# Fitting a nanobody to a helical face of a STAS/SEC14 domain protein

The chemical problem at this site was how to cover exposed hydrophobic side chains while accommodating the charged ones beside them. The target, a STAS/SEC14 domain-containing protein from Marivirga lumbricoides, presented a largely helical face where phenylalanine, methionine, isoleucine and tyrosine lay among acidic and basic residues.

Target sequence: MSNKPIIDLKDDYMVVTGTGVRRNFMDIIDGTVKIYNAAKELNISRVIGDYRKVRYEVAMSEAFNLVRYYEMKLPDFYNISMASVSNPKDLEIAKFWEELCNKRGFNAAVFTDYNSAEKWILNQPVKKIT

Starting nanobody (VHH): QVQLVESGGGLVQAGGSLRLSCAASGLIDSLFAMGWFRQAPGKEREFVAAIAMFDYTNYADSVKGRFTISRDNSKNTQYLQMNSLKPEDTAVYYCAASDLGGVLDPDDYDYWGQGTQVTVSS

In silico complex, binder last:
């Protein structure tokens, strides 16, 4: 219930608003799958995650496992641009996630303010989610 | 198509132990998670335990410290070791598997076994 994302559809990008605390990998996966499925259903290739009210109480290795999970189970993420607006207290793990994503071929960027994330997402390609 | 077969249920005295097995077969290369749910008479089905990718585990509060989930990936089989059993653990236990993700919500599980009865007598 408290981990359920609010999804707001703009013209041709999607804004996800999260709240609450992620205490383990499974907490993160529950939200990730909902975002992935919504993007596919709506054929949206540009996503902003507004996580300013989210806290991550997980180890840095969870970012590594999350990106491996994208590769193994969520291949349409290769066609989705992901902007994350991070809680400043979780910026270190967020930037690690960003680095791992880009190394593995996912298009991701981390921000601390929404307007910067929106500017970035609007400059990303619109792709068909196959 | 994935098929799940539970085994190991039965009757046991309070304080005793049982080990449930769930074997997965069919045309699936890998699953995100395998888990157990239970349903007692007159109650809704409830989450018991799950094991997910990278060996992450999750347990319902009511079974933490008493139940242990594990799996053997070479056999696509998971196990639920149930120790210190109580009469309130009496239920039909269902094995379930999730392809993409989600663990706690039964609606996120794509495949279900037929169930195995566990009865704990006092």
């Amino acid at each position: 219930m408290s981990n359920k994302p609010i999804i707001d559809l703009k013209d041709d990008y999607m804004v996800v608003t999260g709240t609450g605390v992620r205490r383990n990998f499974m907490d993160i996966i529950d939200g990730t799958v909902k975002i992935y499925n919504a993007a596919k259903e709506l054929n949206i290739s540009r996503v902003i995650g507004d996580y300013r009210k989210v806290r991550y109480e997980v180890a840095m290795s969870e970012a590594f496992n999350l990106v491996r999970y994208y590769e193994m189970k969520l291949p349409d993420f290769y066609n989705i641009s992901m902007a994350s607006v991070s809680n400043p207290k979780d910026l270190e793990i967020a930037k690690f996630w960003e680095e791992l994503c880009n190394k593995r071929g996912f298009n991701a960027a981390v921000f601390t303010d929404y307007n910067s994330a929106e500017k970035w997402i609007l400059n990303q390609p619109v792709k068909k989610i196959t | 198509q994935v098929q799940l077969v539970e085994s190991g249920g039965g009757l046991v005295q309070a304080g005793g132990s049982l080990r449930l097995s769930c074997a997965a077969s069919g045309l699936i290369d890998s699953l995100f998670a395998m888990g157990w749910f239970r349903q007692a008479p007159g109650k809704e089905r409830e989450f018991v335990a799950a094991i997910a990718m990278f060996d992450y585990t999750n347990y319902a509060d009511s079974v933490k410290g008493r139940f242990t989930i594990s799996r053997d990936n070479s056999k696509n089989t998971q196990y639920l070791q149930m120790n210190s059993l109580k009469p309130e653990d009496t239920a039909v236990y269902y094995c379930a598997a999730s392809d993409l993700g989600g663990v706690l919500d039964p609606d996120d599980y794509d495949y279900w076994g037929q169930g195995t009865q566990v009865t704990v007598s006092s």

All structures and binding effects here were computed, and none was tested experimentally. Residues are numbered sequentially along each chain, without an antibody numbering scheme. Each candidate was compared with the current lead, initially the starting nanobody.

## Serine 30 to tryptophan

With serine 30 changed to tryptophan, the binder's hold was predicted to loosen greatly. In CDR1, Ser30 had made a backbone hydrogen bond to target Lys73, whereas the variant gave no reliable bound structure. The bulky indole may have displaced the loop from that lysine.

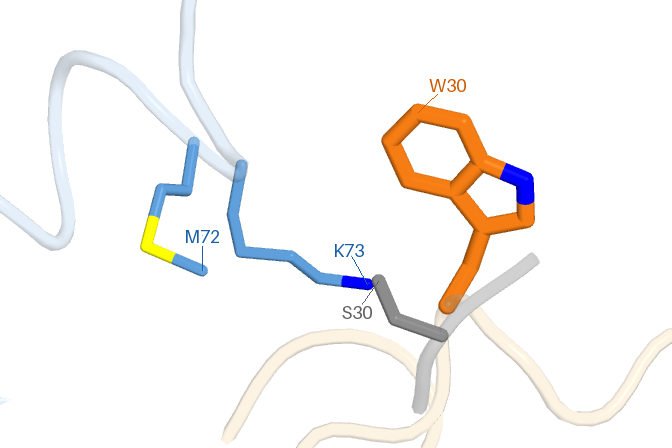
Serine 30 to tryptophan is shown near target Met72 and Lys73, with the old side chain gray, the new one orange and target residues blue. Dashes in these pictures mark polar contacts in a single prediction; the description keeps to bonds found in a majority of the models.

## Glycine 101 to proline

The glycine 101 to proline form gripped the target far less tightly in the prediction. Gly101, in CDR3, had only grazed target Ile29, Val33 and Tyr69, and the proline could not be placed with confidence. Its ring restricts the backbone and may have ruled out a loop shape that glycine allowed.

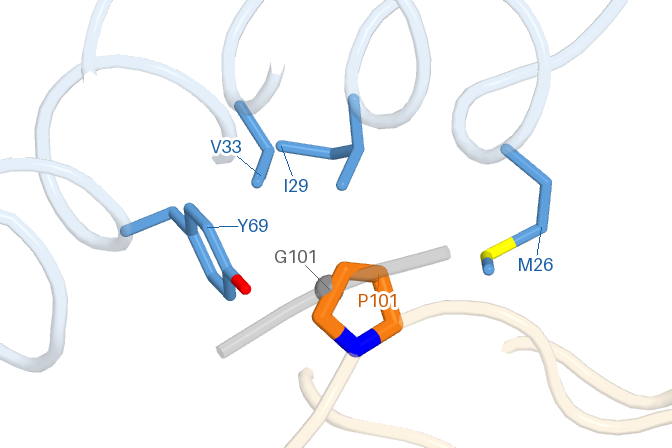
Glycine 101 to proline is shown with target Met26, Ile29, Val33 and Tyr69.

## Leucine 100 to tyrosine

Leucine 100 to tyrosine was computed to be a strongly affinity-reducing change. Leu100, in CDR3, had rested against target Lys73 and formed a backbone hydrogen bond to target Tyr69. No dependable pose emerged with tyrosine, whose longer, rigid side chain perhaps did not fit.

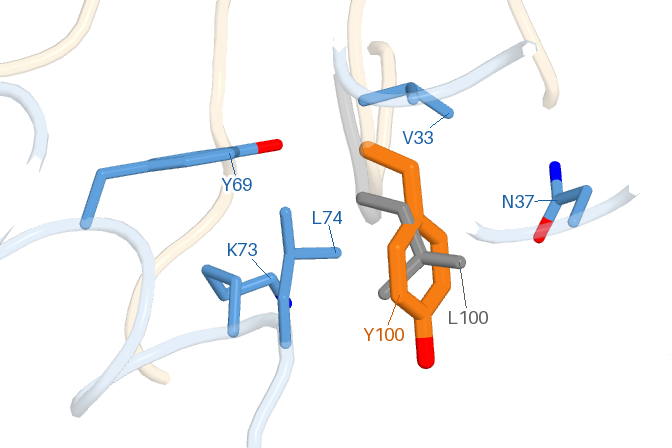
Leucine 100 to tyrosine appears beside target Val33, Asn37, Tyr69, Lys73 and Leu74.

## Aspartate 99 to leucine

Once aspartate 99 was changed to leucine, the predicted hold weakened sharply. This CDR3 aspartate had engaged target Lys73 through a salt bridge and a backbone hydrogen bond. The variant's binding geometry was uncertain, but leucine cannot pair with a positive charge, making loss of the salt bridge a plausible cause.

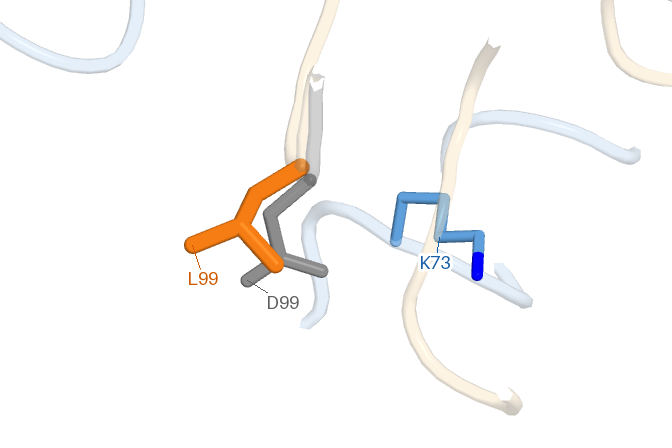
Aspartate 99 to leucine is shown with target Lys73.

## Leucine 100 to lysine

The leucine 100 to lysine candidate was predicted to grip less tightly. Lys100 kept the backbone hydrogen bond to target Tyr69 but lost the packing against target Lys73, possibly because the lysines repelled each other. Elsewhere, binder Val103 gained a backbone hydrogen bond to target Asp30, binder Leu104 packed against that aspartate, and binder Asp108 formed a salt bridge with target Lys34. These additions apparently did not compensate.

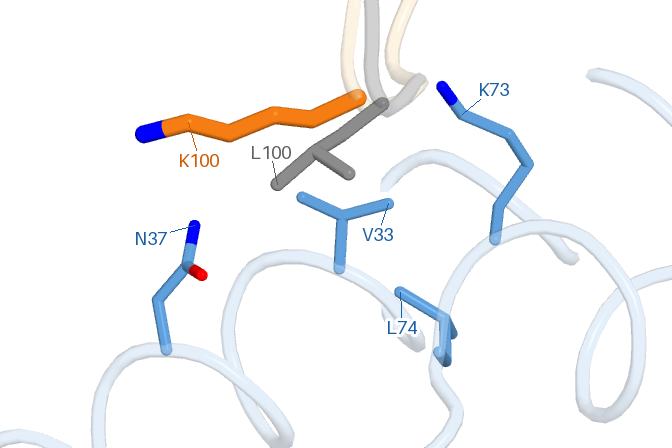
Leucine 100 to lysine is drawn with target Val33, Asn37, Lys73 and Leu74.

## Phenylalanine 54 to histidine

Phenylalanine 54 to histidine was a change that greatly reduced modelled affinity. Phe54, in CDR2, had nestled among target Phe25, Asn65, Arg68 and Met72, while histidine yielded no trustworthy arrangement. A smaller, more polar ring probably matched this patch poorly, since burying its nitrogens is costly without hydrogen-bond partners.

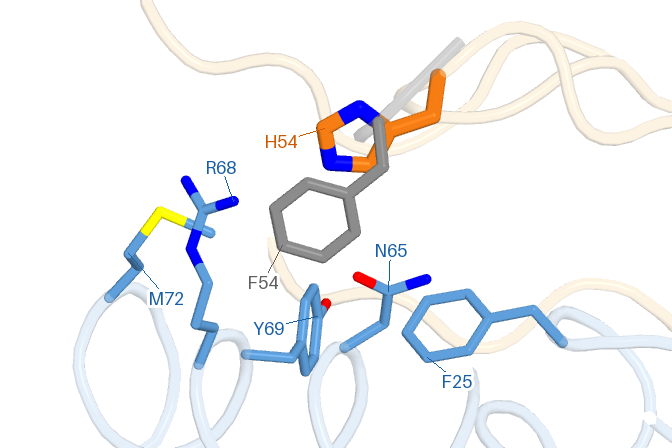
Phenylalanine 54 to histidine appears among target Phe25, Asn65, Arg68, Tyr69 and Met72.

## Glycine 101 to tyrosine

With glycine 101 changed to tyrosine, the hold was expected to loosen. Glycine's light contact with target Ile29, Val33 and Tyr69 gave way to an uncertain pose. The penalty was milder than with proline, but both results suggested that this part of CDR3 needed glycine's small size or backbone freedom.

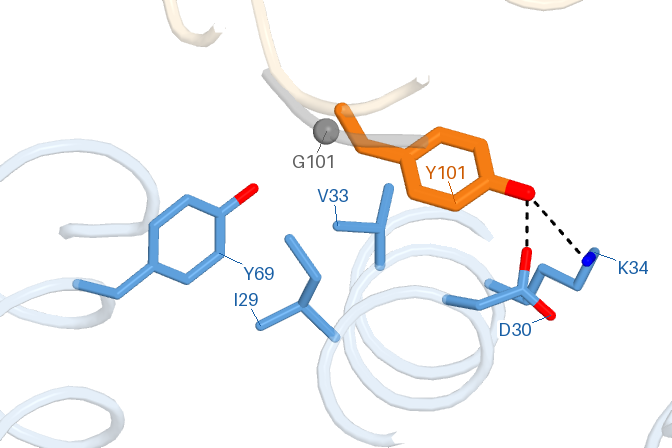
Glycine 101 to tyrosine is shown beside target Ile29, Asp30, Val33, Lys34 and Tyr69.

## Leucine 104 to phenylalanine

The leucine 104 to phenylalanine form was predicted to grip more tightly, and it became the current lead. Leu104, in CDR3, had made no consistent contact, whereas Phe104 lay against target Met26 and Asp30. The broad ring probably reached surface that leucine had missed, and methionine is a good packing partner for aromatics. Binder Asp108 also gained a salt bridge with target Lys34, while binder Met53 lost its packing against target Tyr69.

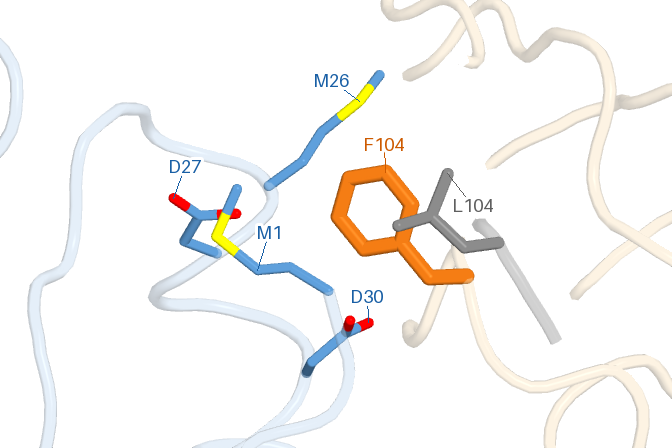
Leucine 104 to phenylalanine is drawn near target Met26, Asp27 and Asp30.

## Glycine 102 to serine

On the lead carrying Phe104, glycine 102 to serine was a strongly affinity-reducing change in the prediction. Gly102, in CDR3, had skimmed target Ile29, Asp30 and Val33, and serine similarly brushed target Asp30, Val33 and Lys34. Binder Met53 regained contact with target Tyr69, but the salt bridges from binder Asp99 to target Lys73 and binder Asp108 to target Lys34 disappeared. Even a small side chain may therefore have shifted the loop.

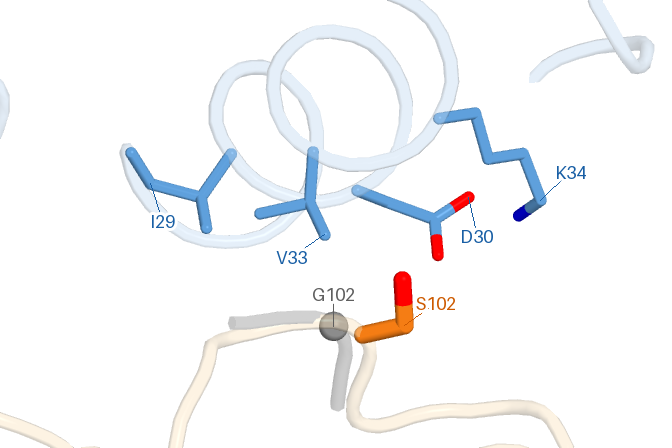
Glycine 102 to serine appears with target Ile29, Asp30, Val33 and Lys34.

## Asparagine 58 to methionine

With asparagine 58 changed to methionine, the predicted hold stayed about the same, and the change was not kept. Either side chain at this CDR2 position packed against target Met26. Binder Phe32 switched from target Phe25 to Met26, binder Phe54 picked up target Tyr69, and binder Phe104 lost its packing against target Met26 and Asp30. The gains and losses may have roughly cancelled.

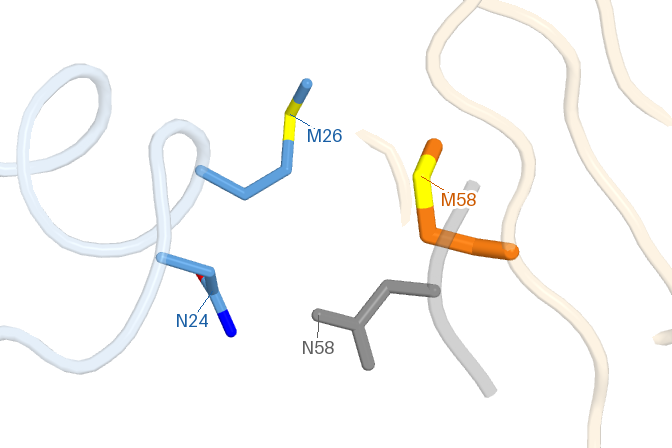
Asparagine 58 to methionine is shown beside target Asn24 and Met26.

## Tyrosine 56 to serine

The tyrosine 56 to serine candidate had a much weaker computed grip. In the current lead, this CDR2 tyrosine packed against target Phe25, Met26 and Glu62 and hydrogen-bonded to target Glu62 and Asn65. Serine produced no convincing bound model. Although it retained a hydroxyl, it presumably lacked both the reach and the packing surface of the ring.

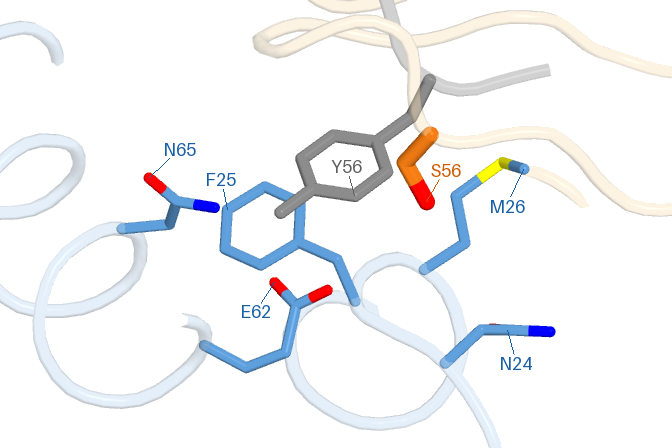
Tyrosine 56 to serine is drawn with target Asn24, Phe25, Met26, Glu62 and Asn65.

## Alanine 52 to arginine

Alanine 52 to arginine was modelled as a change that severely reduced affinity. Ala52, in CDR2, had made only glancing contact with target Met26, and the arginine's placement was unresolved. A long, charged side chain was probably hard to accommodate beside this hydrophobic patch, so light contact need not have meant spare room.

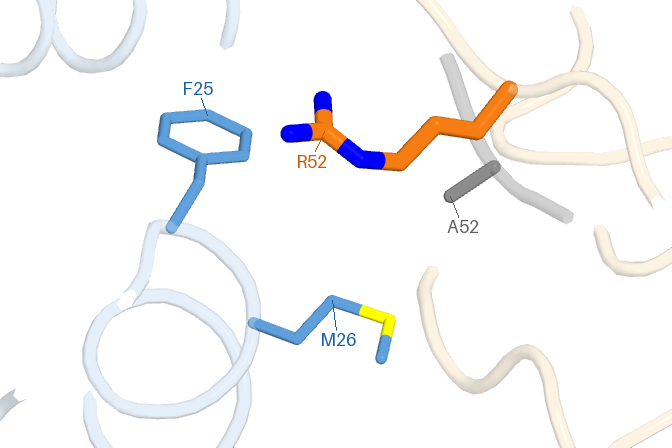
Alanine 52 to arginine appears beside target Phe25 and Met26.

## Glycine 102 to leucine

When glycine 102 was changed to leucine, the hold was predicted to slacken greatly. Glycine had lain just within reach of target Ile29, Asp30 and Val33, but leucine gave no credible pose. Together with the serine result, this suggested that CDR3 needed glycine here to turn or to sit close to the helix.

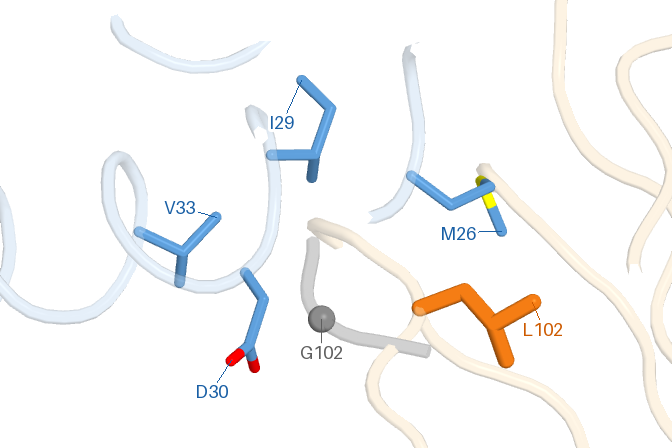
Glycine 102 to leucine is shown with target Met26, Ile29, Asp30 and Val33.

## Tyrosine 56 to phenylalanine

The tyrosine 56 to phenylalanine form was expected to grip far less tightly. It removed only the hydroxyl, the side chain's means of hydrogen-bonding to target Glu62 and Asn65, yet the complex could no longer be modelled reliably. Since serine had also fared badly, the position appeared to need ring and hydroxyl together.

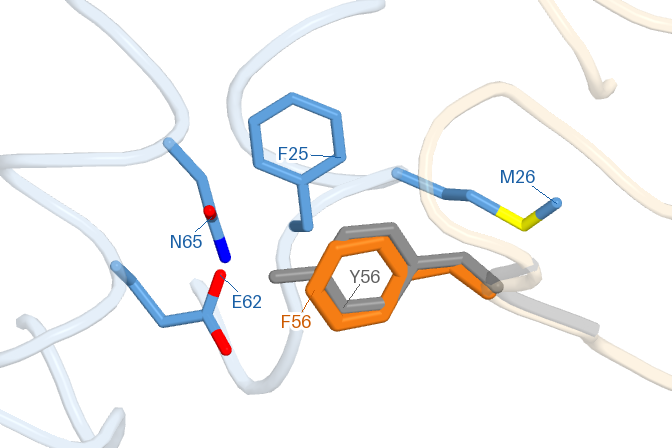
Tyrosine 56 to phenylalanine is drawn near target Phe25, Met26, Glu62 and Asn65.

## Aspartate 108 to leucine

Aspartate 108 to leucine was predicted to be a strongly affinity-enhancing change, and it joined Phe104 in the current lead. Asp108, in CDR3, had formed a salt bridge with target Lys34 but also sat close to the negative charge of target Asp30. Leucine packed against both. Relieving the repulsion and adding nonpolar contact probably outweighed the lost ion pair.

Nearby, binder Phe104 gained a backbone hydrogen bond to target Asp30 and binder Val103 packed against target Ile29, suggesting a better seated loop. Binder Met53 recovered its contact with target Tyr69, while binder Tyr56 lost its hydrogen bond to target Glu62, which thus seemed dispensable.

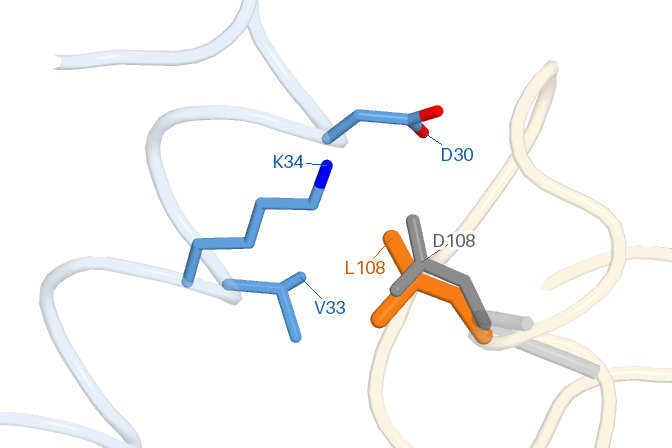
Aspartate 108 to leucine appears with target Asp30, Val33 and Lys34.

## Phenylalanine 32 to proline

With phenylalanine 32 changed to proline, the modelled hold loosened sharply. Phe32, in CDR1, had covered target Phe25, Ile29 and Tyr69, whereas proline leaned against target Lys73. Binder Asp99 lost its salt bridge and backbone hydrogen bond to that lysine, and binder Phe54 lost its packing against target Met72. Binder Leu100 gained contact with target Val33 and Tyr36, and binder Tyr56 again hydrogen-bonded to target Glu62, but these apparently could not replace the aromatic packing and charge pairing.

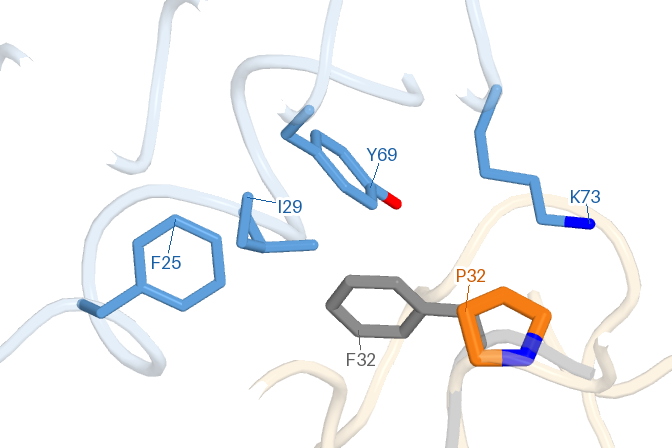
Phenylalanine 32 to proline is shown with target Phe25, Ile29, Tyr69 and Lys73.

## Leucine 104 to phenylalanine with aspartate 108 to leucine

The best design overall carried these two CDR3 changes. It was predicted to bind far better than the starting nanobody, and its interface was modelled with confidence.

Final sequence: QVQLVESGGGLVQAGGSLRLSCAASGLIDSLFAMGWFRQAPGKEREFVAAIAMFDYTNYADSVKGRFTISRDNSKNTQYLQMNSLKPEDTAVYYCAASDLGGVFDPDLYDYWGQGTQVTVSS

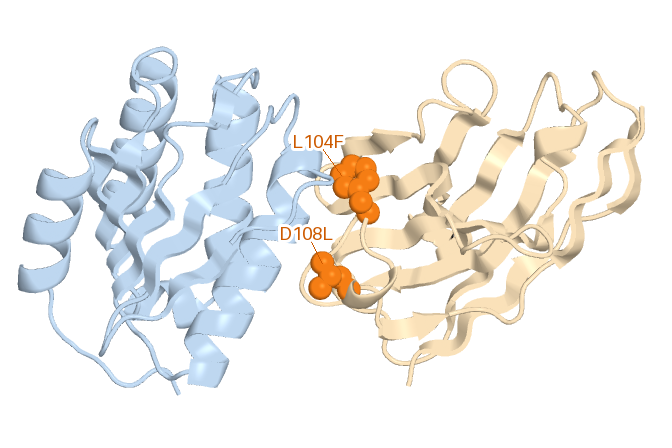
The whole final complex is shown with the target pale blue, the binder pale orange and the changed side chains, Phe104 and Leu108, as orange spheres.

The predictions favored aromatic side chains over the patch around target Phe25: phenylalanine at binder positions 32 and 54, and tyrosine at 56, with its hydroxyl reaching target Asn65. Near target Lys73 and Tyr69, they favored an acidic residue at binder position 99 and leucine at 100. Binder position 58 tolerated either asparagine or methionine.

Along target Met26, Asp30 and Lys34, they favored an aromatic ring at binder position 104 and an uncharged, hydrophobic side chain at 108. Charge still had a place there, since binder Asp105 formed a salt bridge with target Lys34 in the final model, although no candidate tested its contribution.

Finally, the predictions favored keeping binder Ser30 and Ala52 small and retaining glycine at 101 and 102. The things to avoid were added bulk at those positions, loss of the central aromatics or the Tyr56 hydroxyl, and a negative charge facing target Asp30.